The site considered here on ParE, an archaeal toxin of the type II toxin-antitoxin system parDE, poses a mixed chemical problem. A binder meets a strand with exposed backbone groups, aliphatic side chains between that strand and the neighbouring helices, and several lysines and arginines, all on one surface.

The target sequence is: MTNYKVLVSQTAAKELRVLEKSLQDRIKERLRGLSKDPINSTGRLDVKKLSGTGRNYSRLMVGDYRVIFFVDGMKIKVVRIAKRSDVYSWLD

The starting binder, a 120-residue nanobody, is: EVQLVESGGGLVQPGGSLRLSCTTSTSSFSIDYFGWYRQAPGKQRELVASIDSGGSPNYADSMKGRFTISRDNARNTVFLEMNNLTTEDTAVYYCNARTSEDAPFSFIYWGQGTQVTVSS

Computed backbone of the complex, before any changes:
């Protein structure tokens, strides 16, 4: 089984680092799951595609936070990690 | 957090050469990849060259033959040798690094940039 690399942008890395350690670990654990099943074929991760964007962005929900990512080749590229309310604001 | 420090920029005459270097602030992580990018006034940042951990380089088509990227893994340093410079090479040059912290994660870091000015 081929594992995807998870590339975390500088912006997303800053957003992650300011969170409580336990939440950082939860987000990383969910992203590890995604790296093993990037299409979420098992349905065990809370993933949705985001309509209306110019790129095929998806969001992974972890508690009140949304991890915005897209898949490019064998890579999961994480662009933002933000609260649900903040994600809604800039996606519009 | 990883910090990147570029050096070696400056003013050079057309036809001249410069060697840029970029050193990371940490030895705690392996560096999968270094890249050099540049941004001229009014233009978008563009890739110049990149190099993986095994030393395999990749060059933007317009840079082939004039620029050479290399790395010193023991010192966590990447170099860009720039030869036969023209005024069109004037830009701020940035390095970036991609670290392997915890599999499968890689984090991307950028330096603050170093100015290269090619002027007679």
């Amino acid at each position: 089984m081929t594992n995807y690399k998870v590339l975390v942008s500088q912006t997303a890395a800053k957003e992650l680092r300011v969170l409580e350690k336990s939440l950082q670990d939860r987000i990383k654990e969910r992203l590890r799951g995604l790296s093993k099943d990037p299409i979420n074929s098992t349905g065990r991760l809370d993933v949705k595609k985001l309509s209306g964007t110019g790129r095929n962005y998806s969001r992974l929900m972890v508690g009140d936070y949304r991890v915005i990512f897209f898949v490019d080749g064998m890579k999961i590229k994480v662009v933002r990690i933000a609260k649900r309310s903040d994600v809604y604001s800039w996606l519009d | 957090e990883v910090q990147l420090v570029e050096s070696g920029g400056g003013l050079v005459q057309p036809g001249g050469s410069l060697r840029l270097s970029c050193t990371t602030s940490t030895s705690s992580f392996s560096i999968d990849y270094f890249g050099w990018y540049r941004q001229a006034p009014g233009k978008q940042r563009e890739l110049v060259a990149s190099i993986d951990s095994g030393g395999s380089p990749n060059y933007a088509d317009s840079m082939k033959g004039r620029f050479t990227i290399s790395r010193d893994n023991a010192r966590n340093t990447v170099f860009l040798e720039m030869n036969n410079l023209t005024t069109e090479d004037t830009a701020v040059y940035y390095c970036n690094a991609r670290t392997s912290e915890d599999a499968p994660f890689s984090f991307i870091y950028w330096g603050q940039g170093t100015q290269v000015t090619v002027s007679s």

Numbering is sequential along each chain and follows no antibody scheme. Every structure and effect described here is computed by a predictive model, and none is measured. At the start, the binder's CDR3 loop forms backbone hydrogen bonds with target V6 and V8. Each mutant is made from the running best, initially this starting design.

The first mutant, P104→V, replaces a CDR3 proline that bonds to the backbone of target V6 and rests against V6, R32 and S35. Next to the running best, the variant is predicted to bind about equally well, and it is not kept. Valine retains both interactions with V6 but leaves R32 and S35, suggesting that this helix packing is dispensable or offset by other shifts in the loop.

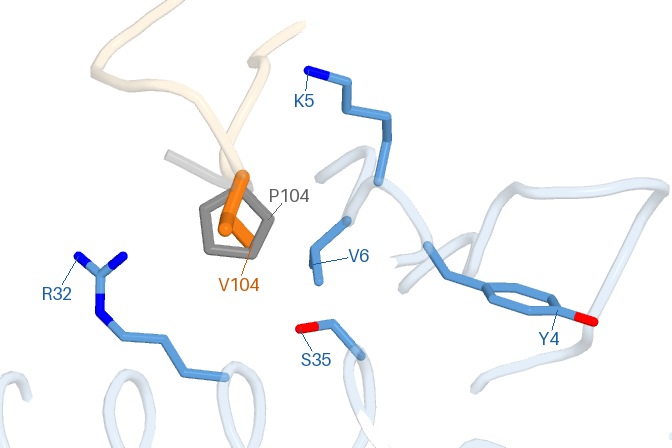
Binder P104→V with target V6, R32 and S35, with the old side chain in gray, the new one in orange and target residues in blue. Throughout, dashed lines are the polar contacts of just the one model drawn; the discussion ignores those that don't recur across predictions.

The next mutant combines A103→P, F105→I and I108→V. Binder A103 grazes target R32, F105 lies against target V6, K28, L31 and R32, and I108 bonds to the backbone of target V8. Carrying these replacements, the binder forms a stronger predicted interaction and becomes the running best. P103 still only grazes R32, I105 keeps all the old partners except R32, and V108 adds packing on V8 and a backbone bond to target Q10. Extended strand pairing or a stiffer loop may help, but no single replacement can be credited.

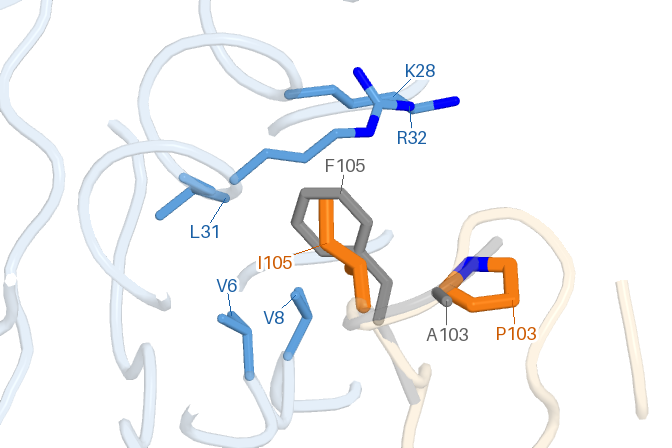
Binder F105→I and A103→P with target V6, K28, L31 and R32.

T99→V alters a CDR3 residue with no persistent target contact. The binder bearing it is predicted to stick better than the running best, and it is carried forward. Valine makes no lasting contact either, so the interface does not explain the gain. Exchanging a hydroxyl for a methyl group may favor the loop's bound shape.

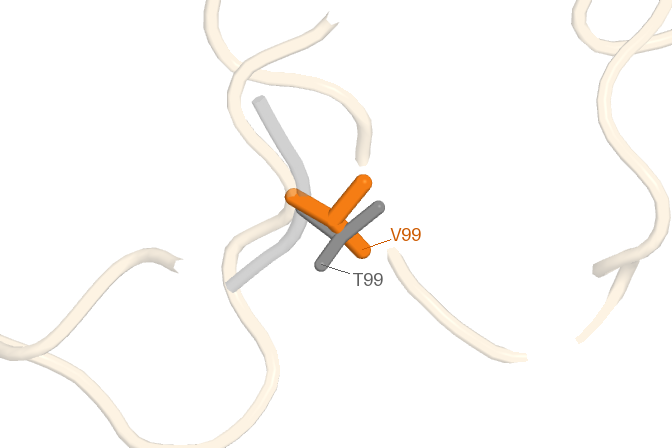
Binder T99→V, with no target residue near enough to be drawn.

E101→Y, F107→L and Y109→N come together. In the running best, E101 forms a salt bridge with target R17, Y109 lies on and hydrogen-bonds to that arginine, and F107 sits against target V8, A13 and L16. Next to that design, the variant is predicted to bind far worse and is dropped. Y101 has no stable partner, L107 reaches only V8, and N109 merely brushes target Q10. Reduced nonpolar packing and the lost interactions with R17 could both contribute.

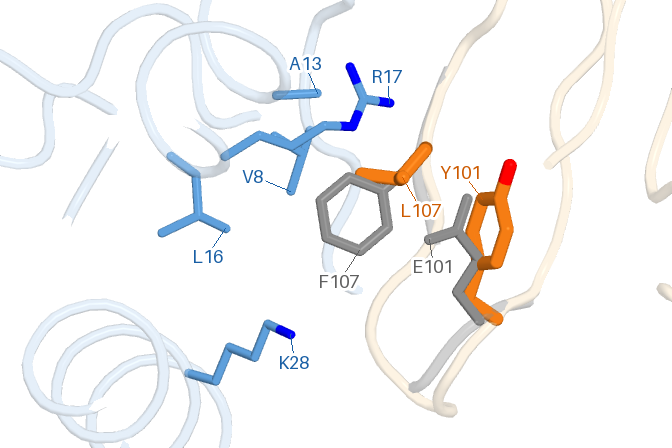
Binder F107→L and E101→Y with target V8, A13, L16 and R17.

F107→M changes only the ring that covers target V8, A13 and L16. Carrying it, the binder forms a weaker modelled interaction than the running best, so phenylalanine stays. Methionine reaches the same residues, but the binder loses its polar links from E101 and Y109 to target R17, along with the packing of V108 on V8. A flexible chain may support the surrounding loop less well than a rigid ring.

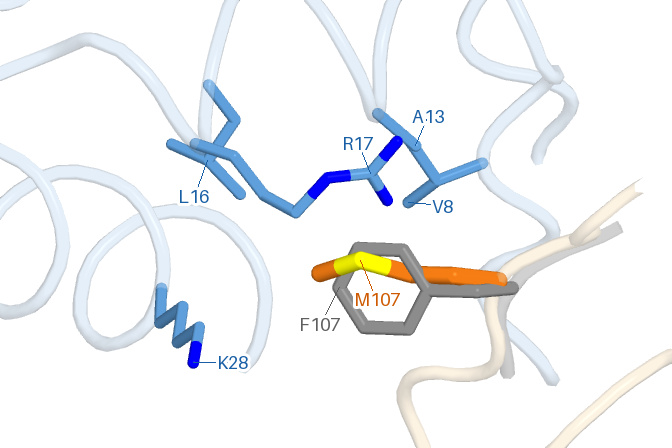
Binder F107→M with target V8, A13, L16 and R17.

Another mutant joins R98→T, S106→G and F107→I. Binder R98 leans on target L7 near the like charge of K75, S106 pairs with the backbone of target V6 and V8, and F107 covers target V8, A13 and L16. The binder bearing these replacements is expected to stick far worse than the running best and is set aside. G106 preserves the backbone bonds, but T98 hardly reaches L7 and I107 contacts only A13. Poorer packing and glycine's flexibility are plausible causes that cannot be separated here.

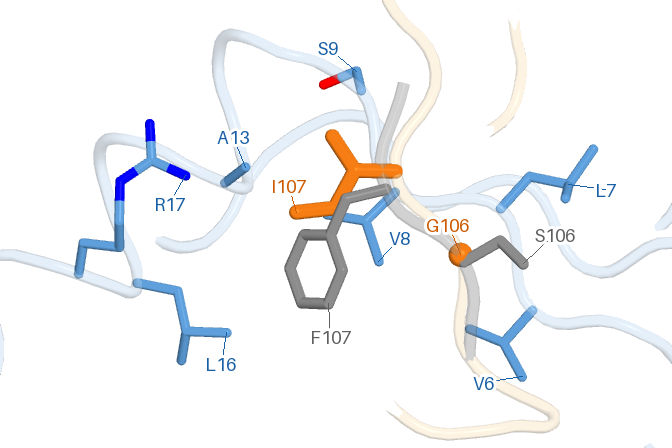
Binder F107→I and S106→G with target V6, V8, A13 and L16.

R98→Y, I105→V and Y109→F alter the arginine on target L7, the isoleucine on target V6, K28 and L31, and the tyrosine bonded to target R17. Next to the running best, this variant is computed to bind worse and is not retained. Y98 still meets L7, but V105 reaches only V6, and F109 only skims target Q10 and R17. Binder D102 also loses its salt bridge to K28. The decline may reflect several of these losses together.

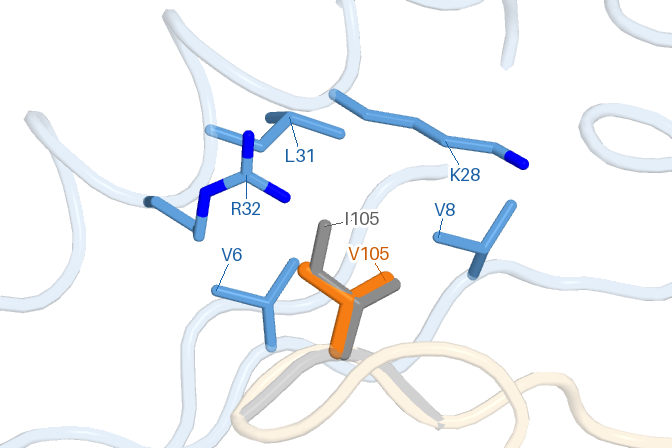
Binder I105→V with target V6, K28 and L31.

R98→D is paired with V108→Q. The arginine sits on target L7 close to K75, while the valine packs against target V8 and bonds to the backbone of V8 and Q10. Carrying both replacements, the binder forms a stronger predicted interaction than the running best and takes its place. D98 keeps the L7 contact, and Q108 retains the V8 bond, loses the Q10 bond and now rests on target S9. Relief of repulsion near K75 is a reasonable inference, although neither replacement is tested alone.

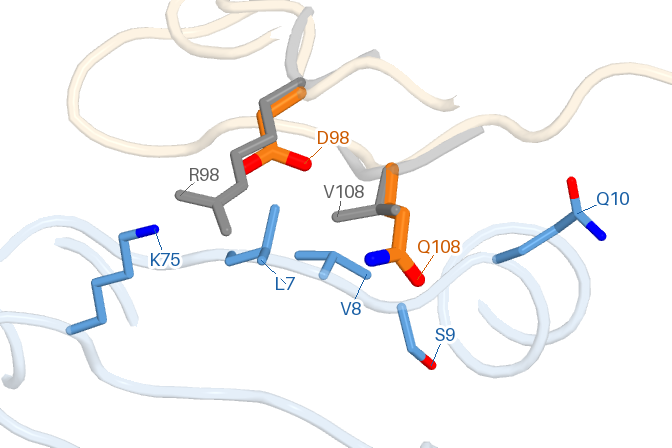
Binder V108→Q and R98→D with target L7, V8, S9, Q10 and K75.

E101→D shortens a side chain that now only brushes target R17. The binder bearing it is predicted to stick far worse than the running best, and glutamate is retained. D101 forms a salt bridge with target K28, while binder D102 loses its own bridge to that lysine. This exchange may signal a rearranged loop, but the contacts alone do not explain so large a loss.

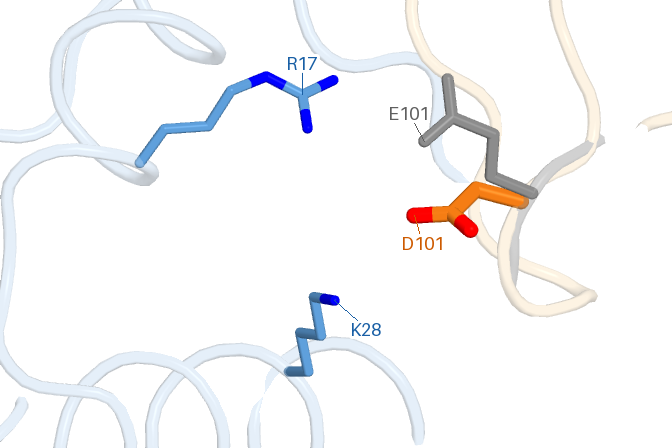
Binder E101→D with target R17 and K28.

S106→F places a large ring on the residue that pairs with the backbone of target V6 and V8. Next to the running best, the variant is predicted to bind far worse and is discarded. No reliable bound arrangement emerges, so its contacts cannot be read. The ring may be too bulky for a position held so close to the target strand.

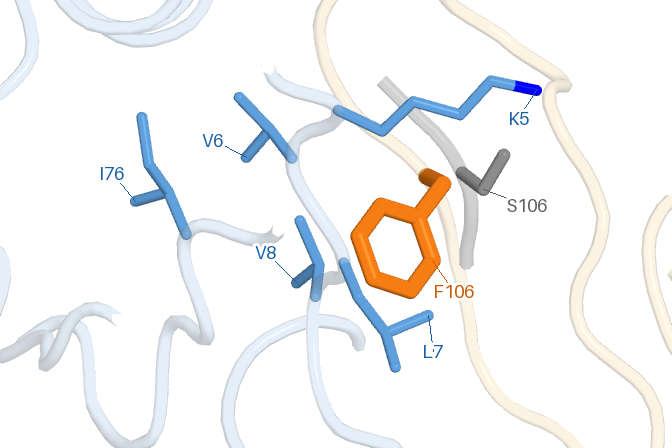
Binder S106→F, laid onto the earlier design's pose, with target K5, V6, L7, V8 and I76.

D102→E lengthens the acidic residue that bridges target K28 and R32. Carrying it, the binder forms a modelled interaction that roughly matches that of the running best, which stays unchanged. Glutamate keeps both salt bridges and adds packing against K28. These flexible basic side chains can apparently accommodate either length.

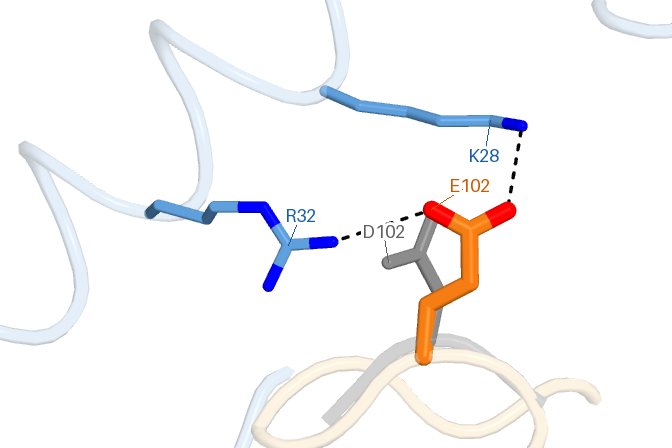
Binder D102→E with target K28 and R32.

P103→T replaces a proline in glancing contact with target R32. The binder bearing it is expected to stick about as well as the running best, and proline remains. Threonine has no consistent target partner, which suggests that neither the glancing contact nor the proline ring matters much in this design.

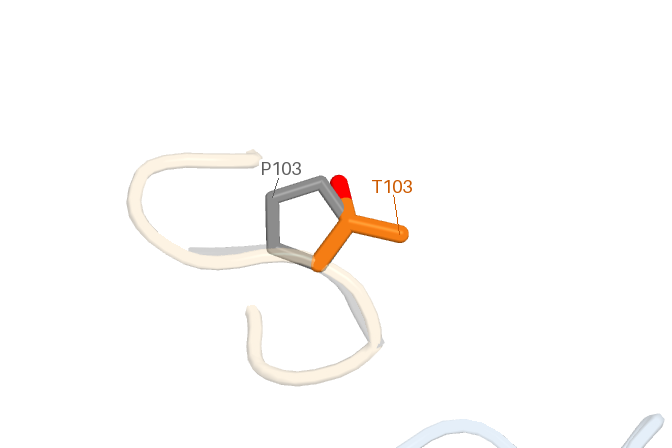
Binder P103→T, with no target residue near enough to be drawn.

I105→R introduces a charge where isoleucine lies against target V6 and K28. Next to the running best, the variant is computed to bind far worse and is rejected. The model cannot place it on the target with confidence. A likely reason is the cost of bringing a long, positive side chain onto a nonpolar surface beside target K28 and R32.

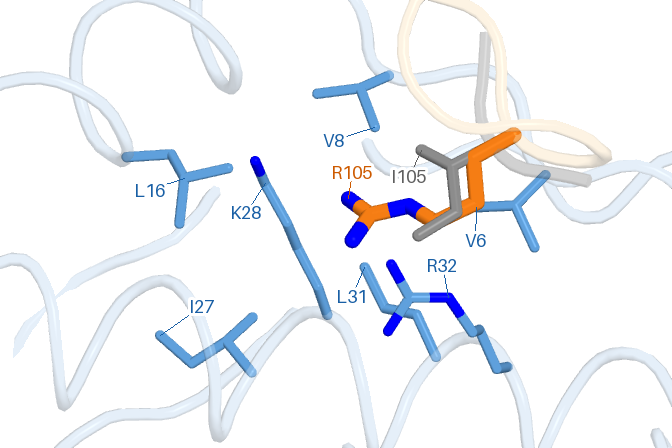
Binder I105→R, laid onto the earlier design's pose, with target V6, V8, K28, L31 and R32.

D102→Y removes the carboxylate that pairs with target K28 and R32. Carrying it, the binder forms a predicted interaction about equal to that of the running best, so aspartate is kept. Tyrosine gives up both salt bridges and lies against K28. Either that packing compensates, or the bridges contribute little once the cost of shedding water is paid.

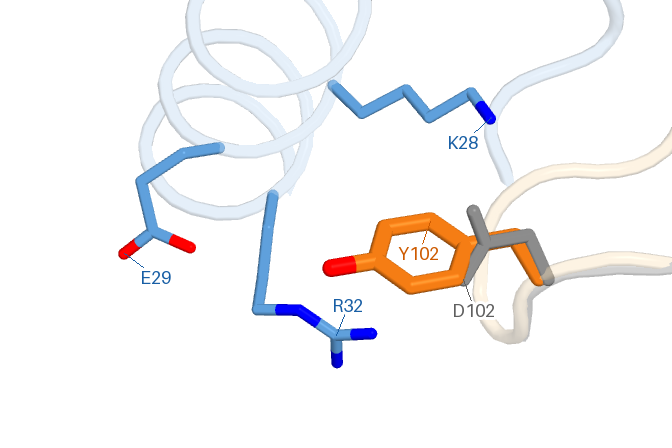
Binder D102→Y with target K28, E29 and R32.

D98→E extends the acid that rests on target L7. The binder bearing it is predicted to stick about as well as the running best and is not adopted. Glutamate holds the L7 contact and gains a salt bridge with target K75. Direct pairing with this lysine therefore seems to add little.

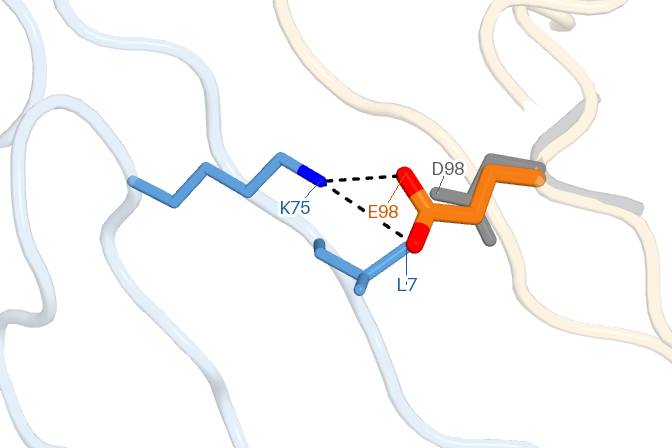
Binder D98→E with target L7 and K75.

Y109→W enlarges the ring that lies on and hydrogen-bonds to target R17. Next to the running best, the variant is predicted to bind better and is carried forward. Tryptophan settles instead against target Q10 and A13, while binder Q108 leaves target S9 and gains a backbone bond to Q10. The broader ring probably covers the start of this helix well and may steady the adjacent strand pairing.

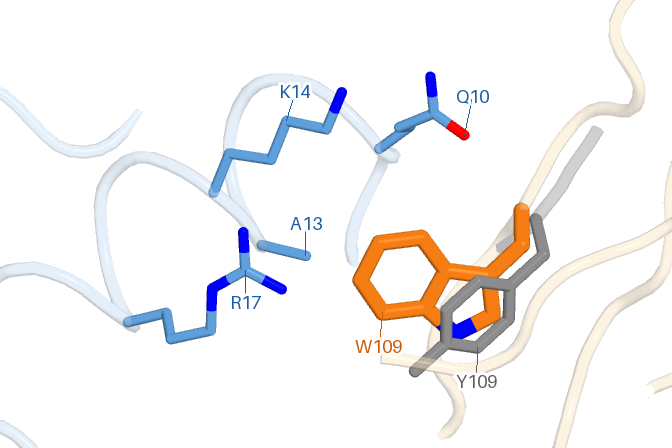
Binder Y109→W with target Q10, A13, K14 and R17.

This mutant is the best design overall, with a confidently modelled interface and far better predicted binding than the start. Its net replacements are R98→D, T99→V, A103→P, F105→I, I108→Q and Y109→W.

Its sequence is: EVQLVESGGGLVQPGGSLRLSCTTSTSSFSIDYFGWYRQAPGKQRELVASIDSGGSPNYADSMKGRFTISRDNARNTVFLEMNNLTTEDTAVYYCNADVSEDPPISFQWWGQGTQVTVSS

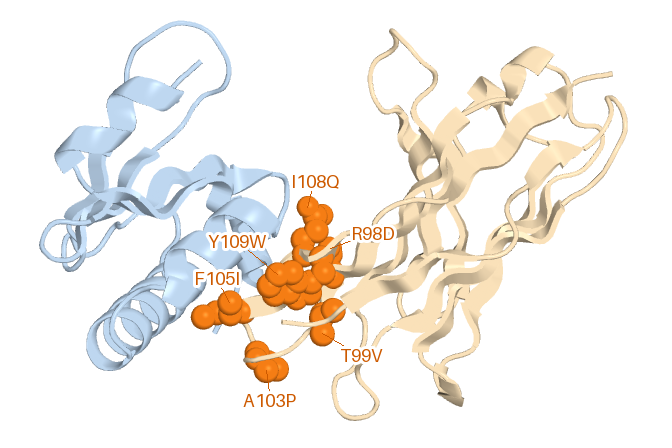
The whole final complex, with the target in pale blue, the binder in pale orange and the side chains that differ from the start as orange spheres.

The predictions favor a binder whose CDR3 pairs with the backbone of target V6, V8 and Q10 through positions 104, 106 and 108, with nonpolar side chains alongside. Isoleucine at 105 suits target V6 and K28, phenylalanine at 107 covers target V8, A13 and L16, and tryptophan at 109 meets target Q10 and A13. They also favor serine at binder position 106, valine over threonine at 99, and glutamate over aspartate at 101. Either acid serves at 98, near target K75, while binder positions 102, 103 and 104 tolerate the alternatives tried. The changes to avoid, by these predictions, are a positive charge at 105, a bulky ring at 106, loss of the aromatic ring at 107 and a shortened acid at 101.